The target is a MerR family transcriptional regulator from Pseudomonadota.

Target sequence: MVQSQDLNFTISKLAAHCGVGVETVRFYQRNELLEIPQAQQGATRRYGQAHVERLQFIKKAQLAGFTLREIKQLIALDSTEERSQVLALAQERLQDIERKIIDLHDARDALSQLVNACQTGHAGPCPIIESFETSSSKNKVV

Starting binder: DSPVRDRFYDILEAKARDYKREHPGATPEQFAAAMMAEVLQVGADLRAETTDPEELKNGRNVVAFMMRVIPESPDFMAENFGQ

All structures and outcomes here came from computed predictions of the interface, not from measurements of binding.

## Step 1: p.Phe65Ala

Phe65, in the binder's third helix, packed against Glu23, Thr24 and Phe27 of the target. The p.Phe65Ala variant was predicted to lose much of its affinity, and the starting design remained the running best. No reliable binding arrangement emerged. A lone methyl group probably could not fill the space the ring had occupied.

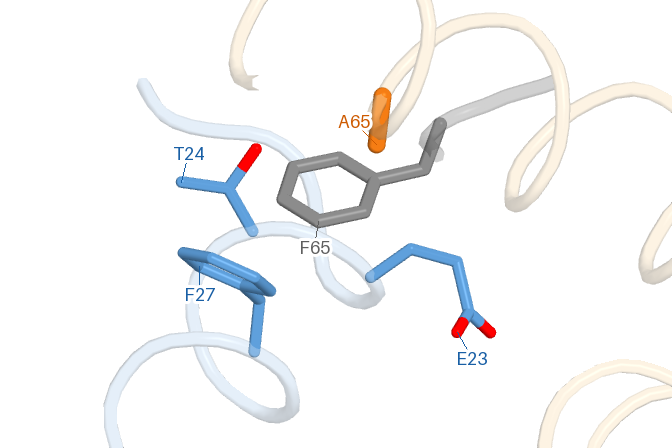
The p.Phe65Ala site beside Glu23, Thr24 and Phe27, with the old side chain gray, the new one orange and target residues blue. Each close-up shows one of several predicted models, with close polar atoms joined by dashes; the discussion ignores those that don't recur across predictions.

## Step 2: p.Ser73Asn

The binder's loop residue Ser73 only grazed target Leu68. With p.Ser73Asn in place, the binder appeared in the model to outbind the running best, and replaced it. Asn73 packed on Leu68 and hydrogen-bonded to its backbone, presumably helped by its longer reach. Elsewhere, binder Asp75 gained packing and a salt bridge with target Arg69, and binder Arg5 packed on Glu23.

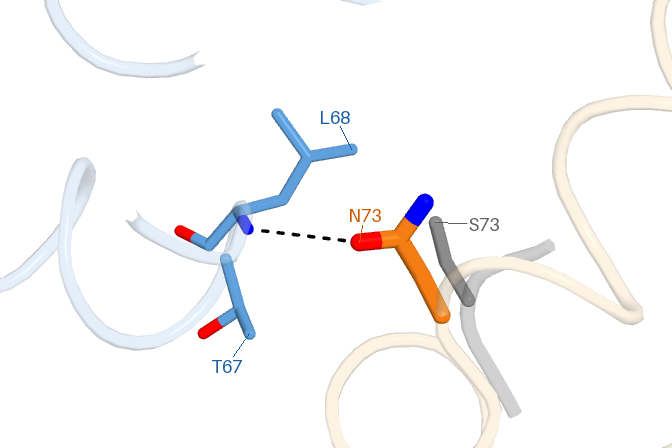
The p.Ser73Asn site with target Thr67 and Leu68.

## Step 3: p.Phe76Trp

Phe76, in the binder's fourth helix, touched target Phe27, Asn31, Leu68, Arg69 and Lys72. Introducing p.Phe76Trp sharply lowered the predicted affinity, and the mutation was dropped. The binder could no longer be placed with confidence. Tryptophan's double ring was probably too bulky for so enclosed a site.

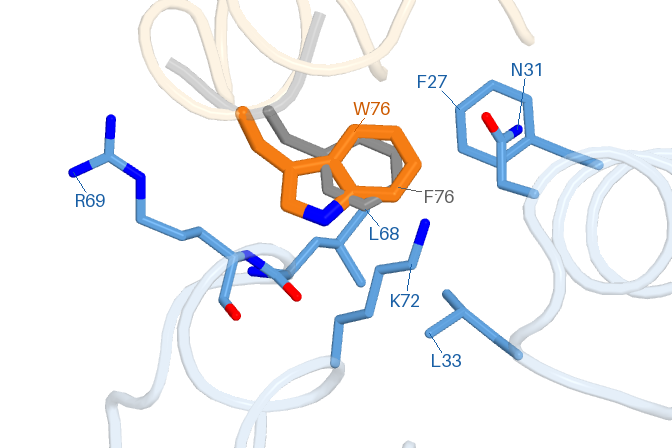
The p.Phe76Trp variant laid onto the earlier pose, with target Phe27, Asn31, Leu33, Leu68, Arg69 and Lys72.

## Step 4: p.Asn73Asp

Binder Asn73 packed on target Leu68 and hydrogen-bonded to its backbone. The p.Asn73Asp variant was expected to lose affinity, so asparagine stayed. Aspartate kept a backbone hydrogen bond but not the packing, and binder Arg5 and Asp75 stopped packing on Glu23 and Arg69, respectively. A carboxylate is costly to strip of water, which may explain why a neutral amide sat better against leucine.

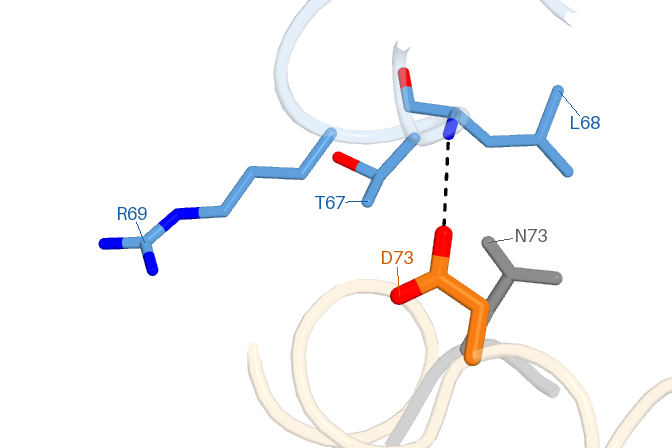
The p.Asn73Asp site with target Thr67, Leu68 and Arg69.

## Step 5: p.Val62Ala

Val62, in the binder's third helix, packed on target Glu23. With p.Val62Ala in place, the modelled binder fell far short of the running best and was discarded. Alanine hardly reached Glu23. The binder also lost the Asn73 hydrogen bond and the packing of Asn61 on Glu23 and Phe81 on Phe27. Its Tyr9 gained a hydrogen bond to Glu23 and its Glu13 a salt bridge to Arg30, but these did not compensate. Valine's branched side chain probably helped seat the helix.

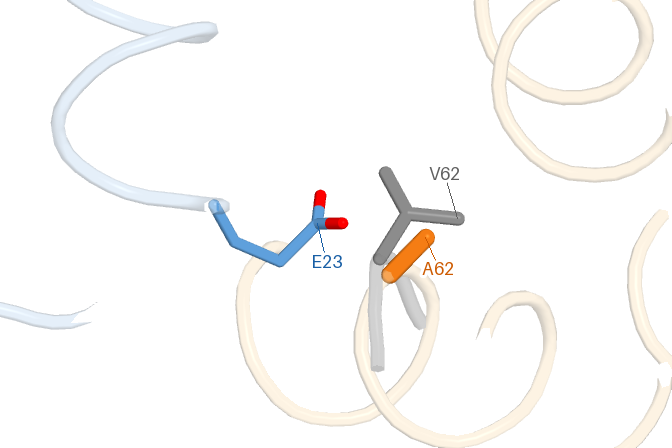
The p.Val62Ala site with target Glu23.

## Step 6: p.Glu29Leu

Glu29, in the binder's second helix, had no stable contact with the target. Introducing p.Glu29Leu greatly lowered the computed affinity, and glutamate was retained. Leucine made no stable contact either, yet the binder shifted. Its Met66 and Val69 left target Phe27 and its Arg5 stopped packing on Glu23, while Asp1, Glu79 and Asn80 picked up contacts with target Arg45, Thr67 and Phe27, respectively. The lost packing may account for the drop, but the contacts did not explain the shift itself.

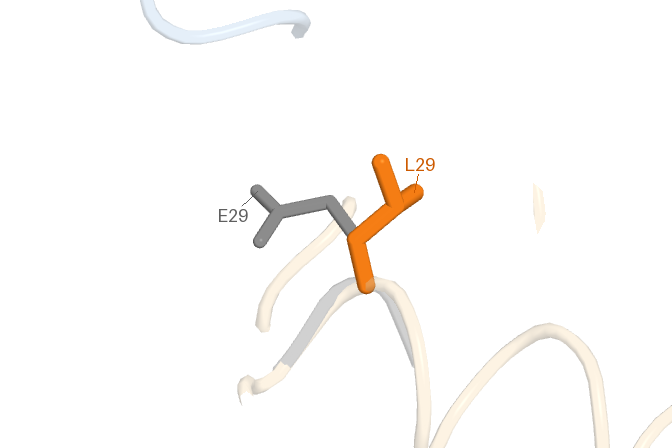
The p.Glu29Leu site, with the old binder laid onto the new pose and no target residue near enough to draw.

## Step 7: p.Ala33Glu

Ala33, also in the binder's second helix, made no lasting target contact. The p.Ala33Glu variant was predicted to gain affinity and became the running best. Glu33 likewise formed no steady contact, although binder Glu13 gained a salt bridge with target Arg30. The benefit was presumably indirect, and the contacts did not reveal how it arose.

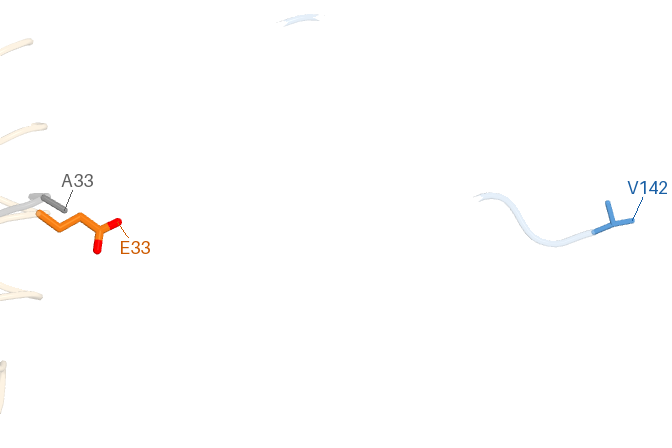
The p.Ala33Glu site with target Val142.

## Step 8: p.Glu79Leu

Glu79, in the binder's fourth helix, packed against target Arg69 and formed a salt bridge with it. With p.Glu79Leu in place, the binder was predicted to underperform the running best by a wide margin, so the mutation was rejected. No dependable complex was obtained. Leucine can pack along an arginine but cannot pair with its charge, suggesting that the salt bridge mattered.

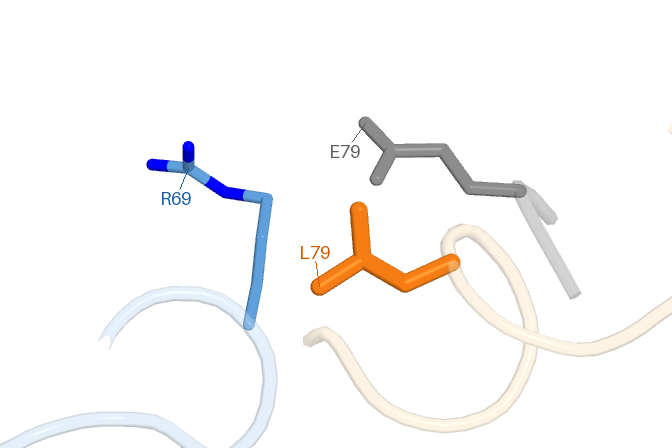
The p.Glu79Leu site with target Arg69.

## Step 9: p.Tyr9Phe

Tyr9, in the binder's first helix, packed on target Phe27 and Arg30. Introducing p.Tyr9Phe raised the predicted affinity, and the mutation was carried forward. The ring kept both partners while the surrounding contacts rearranged. Binder Asp6 replaced Asp1 in pairing with target Arg26, and Asp10 formed a salt bridge with Arg30. Binder Arg5 lost its salt bridge to Glu23, but packed on Val22 and moved away from the like charge of Arg26. Removing the hydroxyl may have let the helix settle with better-matched charges.

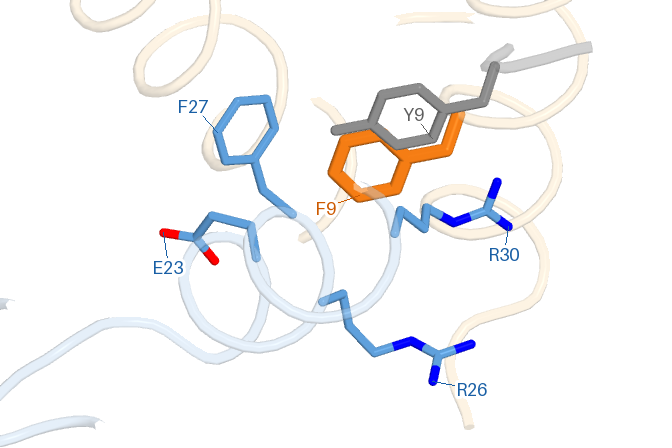
The p.Tyr9Phe site with target Glu23, Arg26, Phe27 and Arg30.

## Step 10: p.Phe65Val

Binder Phe65 still lay across target Glu23, Thr24 and Phe27. The p.Phe65Val variant lost predicted affinity and was set aside. Valine reached only Glu23. Binder Asn61 also packed there, while Arg5 again came close to target Arg26. Valine was less damaging than alanine had been, but a small hydrophobic group seemed unable to replace the ring's broad coverage.

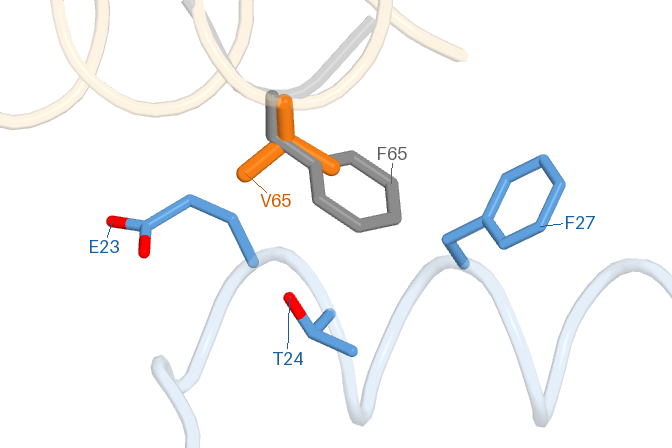
The p.Phe65Val site with target Glu23, Thr24 and Phe27.

## Step 11: p.Arg5Met

Arg5, in the binder's first helix, packed on target Val22 and Glu23. With p.Arg5Met in place, the binder appeared in the prediction to match the running best, which stayed unchanged. Methionine kept both contacts and added packing on Arg26. By this stage the position seemed to contribute through its long side chain more than its charge.

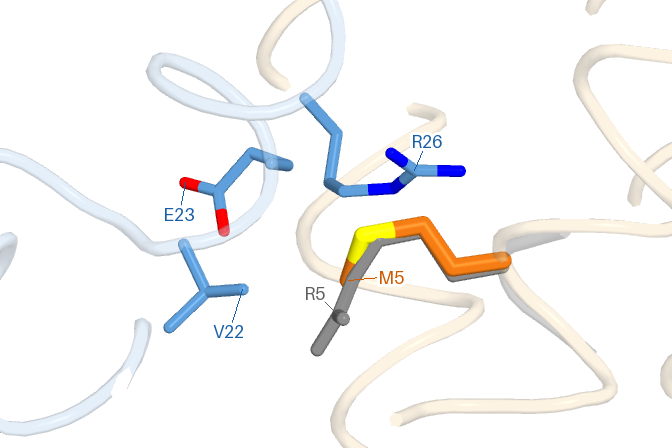
The p.Arg5Met site with target Val22, Glu23 and Arg26.

## Step 12: p.Phe76Glu

Binder Phe76 now touched target Leu33 as well as Phe27, Asn31, Leu68, Arg69 and Lys72. Introducing p.Phe76Glu cut the modelled affinity severely, and phenylalanine stayed. The prediction yielded no trustworthy placement. Despite the nearby arginine and lysine, the site probably needed a nonpolar ring, and a carboxylate would have been poorly accommodated among its hydrophobic residues.

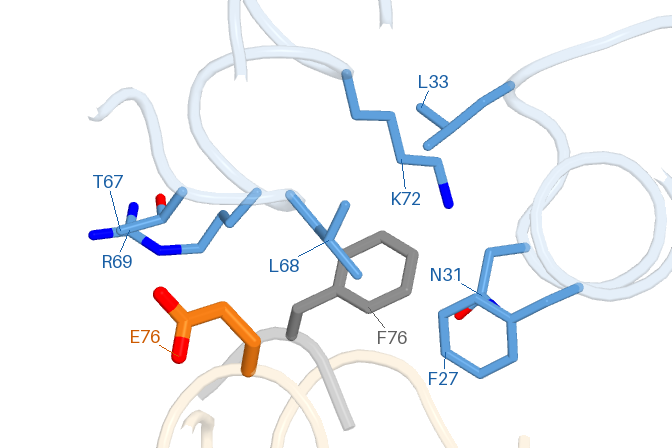
The p.Phe76Glu site with target Phe27, Asn31, Leu33, Thr67, Leu68, Arg69 and Lys72.

## Step 13: p.Asp10Asn

Asp10, in the binder's first helix, formed a salt bridge with target Arg30. The p.Asp10Asn variant was expected to keep roughly the affinity of the running best and was not adopted. Asparagine hydrogen-bonded to the same arginine. A neutral partner may have sufficed because binder Glu13 already supplied a countercharge.

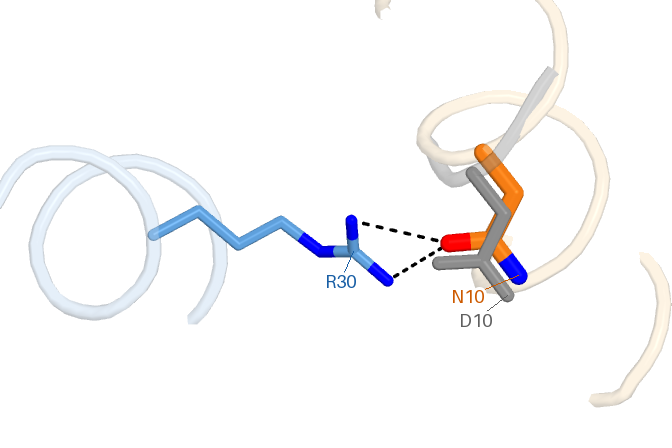
The p.Asp10Asn site with target Arg30.

## Step 14: p.Asn80Val

Asn80, in the binder's fourth helix, hydrogen-bonded to target Lys72. With p.Asn80Val in place, the binder trailed the running best badly in predicted binding and was not kept. Valine packed on target Asn31 instead, and binder Phe76 lost its contact with Lys72. The amide had probably held the flexible lysine against that ring, which valine's side chain could not do.

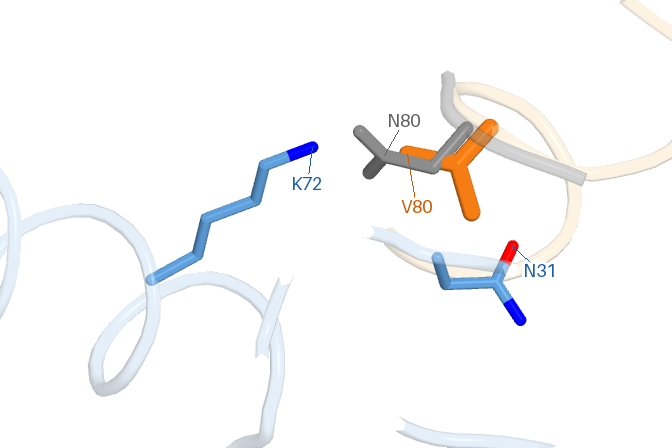
The p.Asn80Val site with target Asn31 and Lys72.

## Step 15: p.Phe65Lys

The ring of binder Phe65 covered target Glu23, Thr24 and Phe27. Introducing p.Phe65Lys lowered the computed affinity steeply, leaving the running best unchanged. Lysine packed on Glu23 and Thr24 and hydrogen-bonded to the latter, but missed Phe27. Binder Phe9 gained packing on Arg26, while Glu13 lost its packing on Arg30. Together with the alanine and valine results, this suggested that aromatic contact with Phe27 was hard to replace.

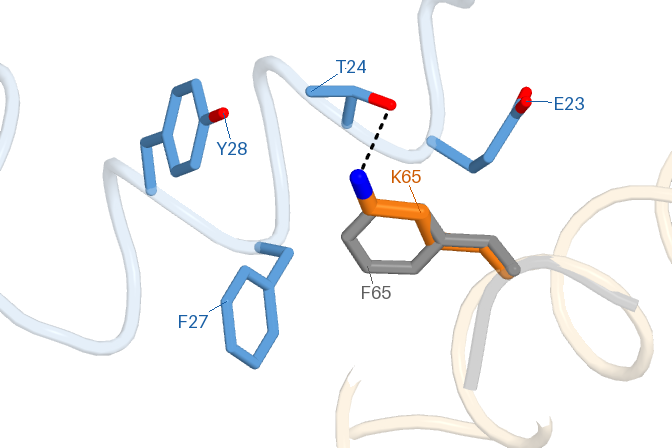
The p.Phe65Lys site with target Glu23, Thr24, Phe27 and Tyr28.

## Step 16: p.Phe76Tyr

Binder Phe76 sat among target Phe27, Asn31, Leu33, Leu68, Arg69 and Lys72. The p.Phe76Tyr variant was predicted to lose affinity and was passed over. Tyrosine kept all these contacts and added a hydrogen bond to the Asn31 backbone, but binder Glu79 stopped packing on Arg69. Even a hydroxyl may have crowded this site, consistent with the larger loss for tryptophan.

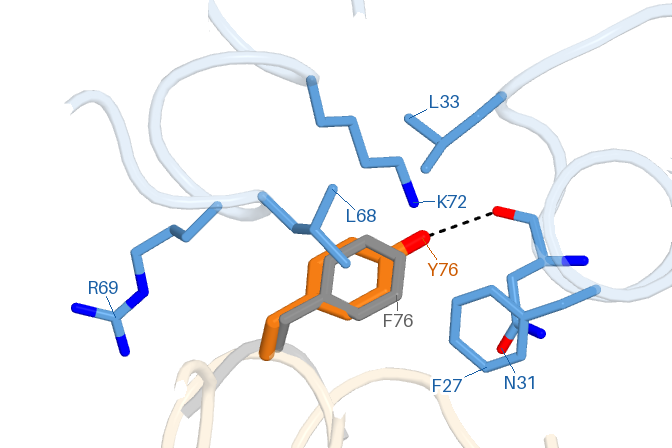
The p.Phe76Tyr site with target Phe27, Asn31, Leu33, Leu68, Arg69 and Lys72.

## The resulting design

The best design overall carried p.Tyr9Phe/p.Ala33Glu/p.Ser73Asn. It had a confidently modelled interface and was predicted to bind far better than the starting binder.

Final binder: DSPVRDRFFDILEAKARDYKREHPGATPEQFAEAMMAEVLQVGADLRAETTDPEELKNGRNVVAFMMRVIPENPDFMAENFGQ

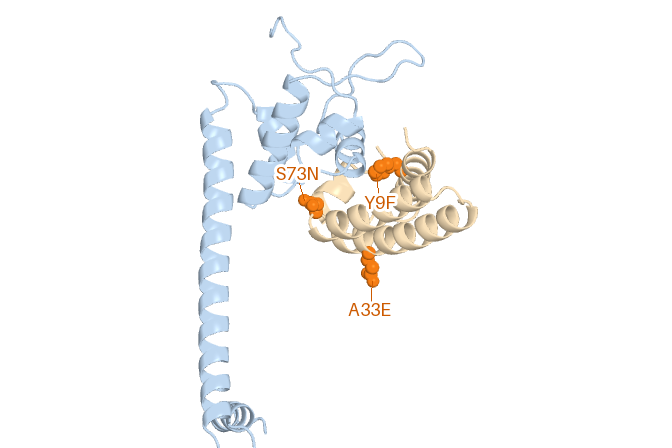
The final complex, with the target pale blue, the binder pale orange and the changed side chains as orange spheres.

## What this target wants

The predictions favored a hydrophobic cluster around target Phe27, supplied by binder Phe9, Phe65, Met66, Val69, Phe76, Met77 and Phe81. Phenylalanine beat every alternative tried at positions 9, 65 and 76, and valine beat alanine at 62, against target Glu23.

Around that cluster, they favored neutral amides at binder positions 73 and 80, facing the target's Leu68 backbone and Lys72, and an acid at 79 for Arg69. Binder Asp6, Glu13 and Asp75 also paired with target arginines, though none was tested directly. Position 10 tolerated an amide and position 5 a long neutral side chain.

The changes to avoid, by these predictions, were shrinking residues 62 or 65, enlarging 76, putting charge at 65, 73 or 76, and making 79 or 80 hydrophobic. Glutamate was preferred at both 29 and 33 despite making no steady target contact, so positions outside the interface also deserved attention.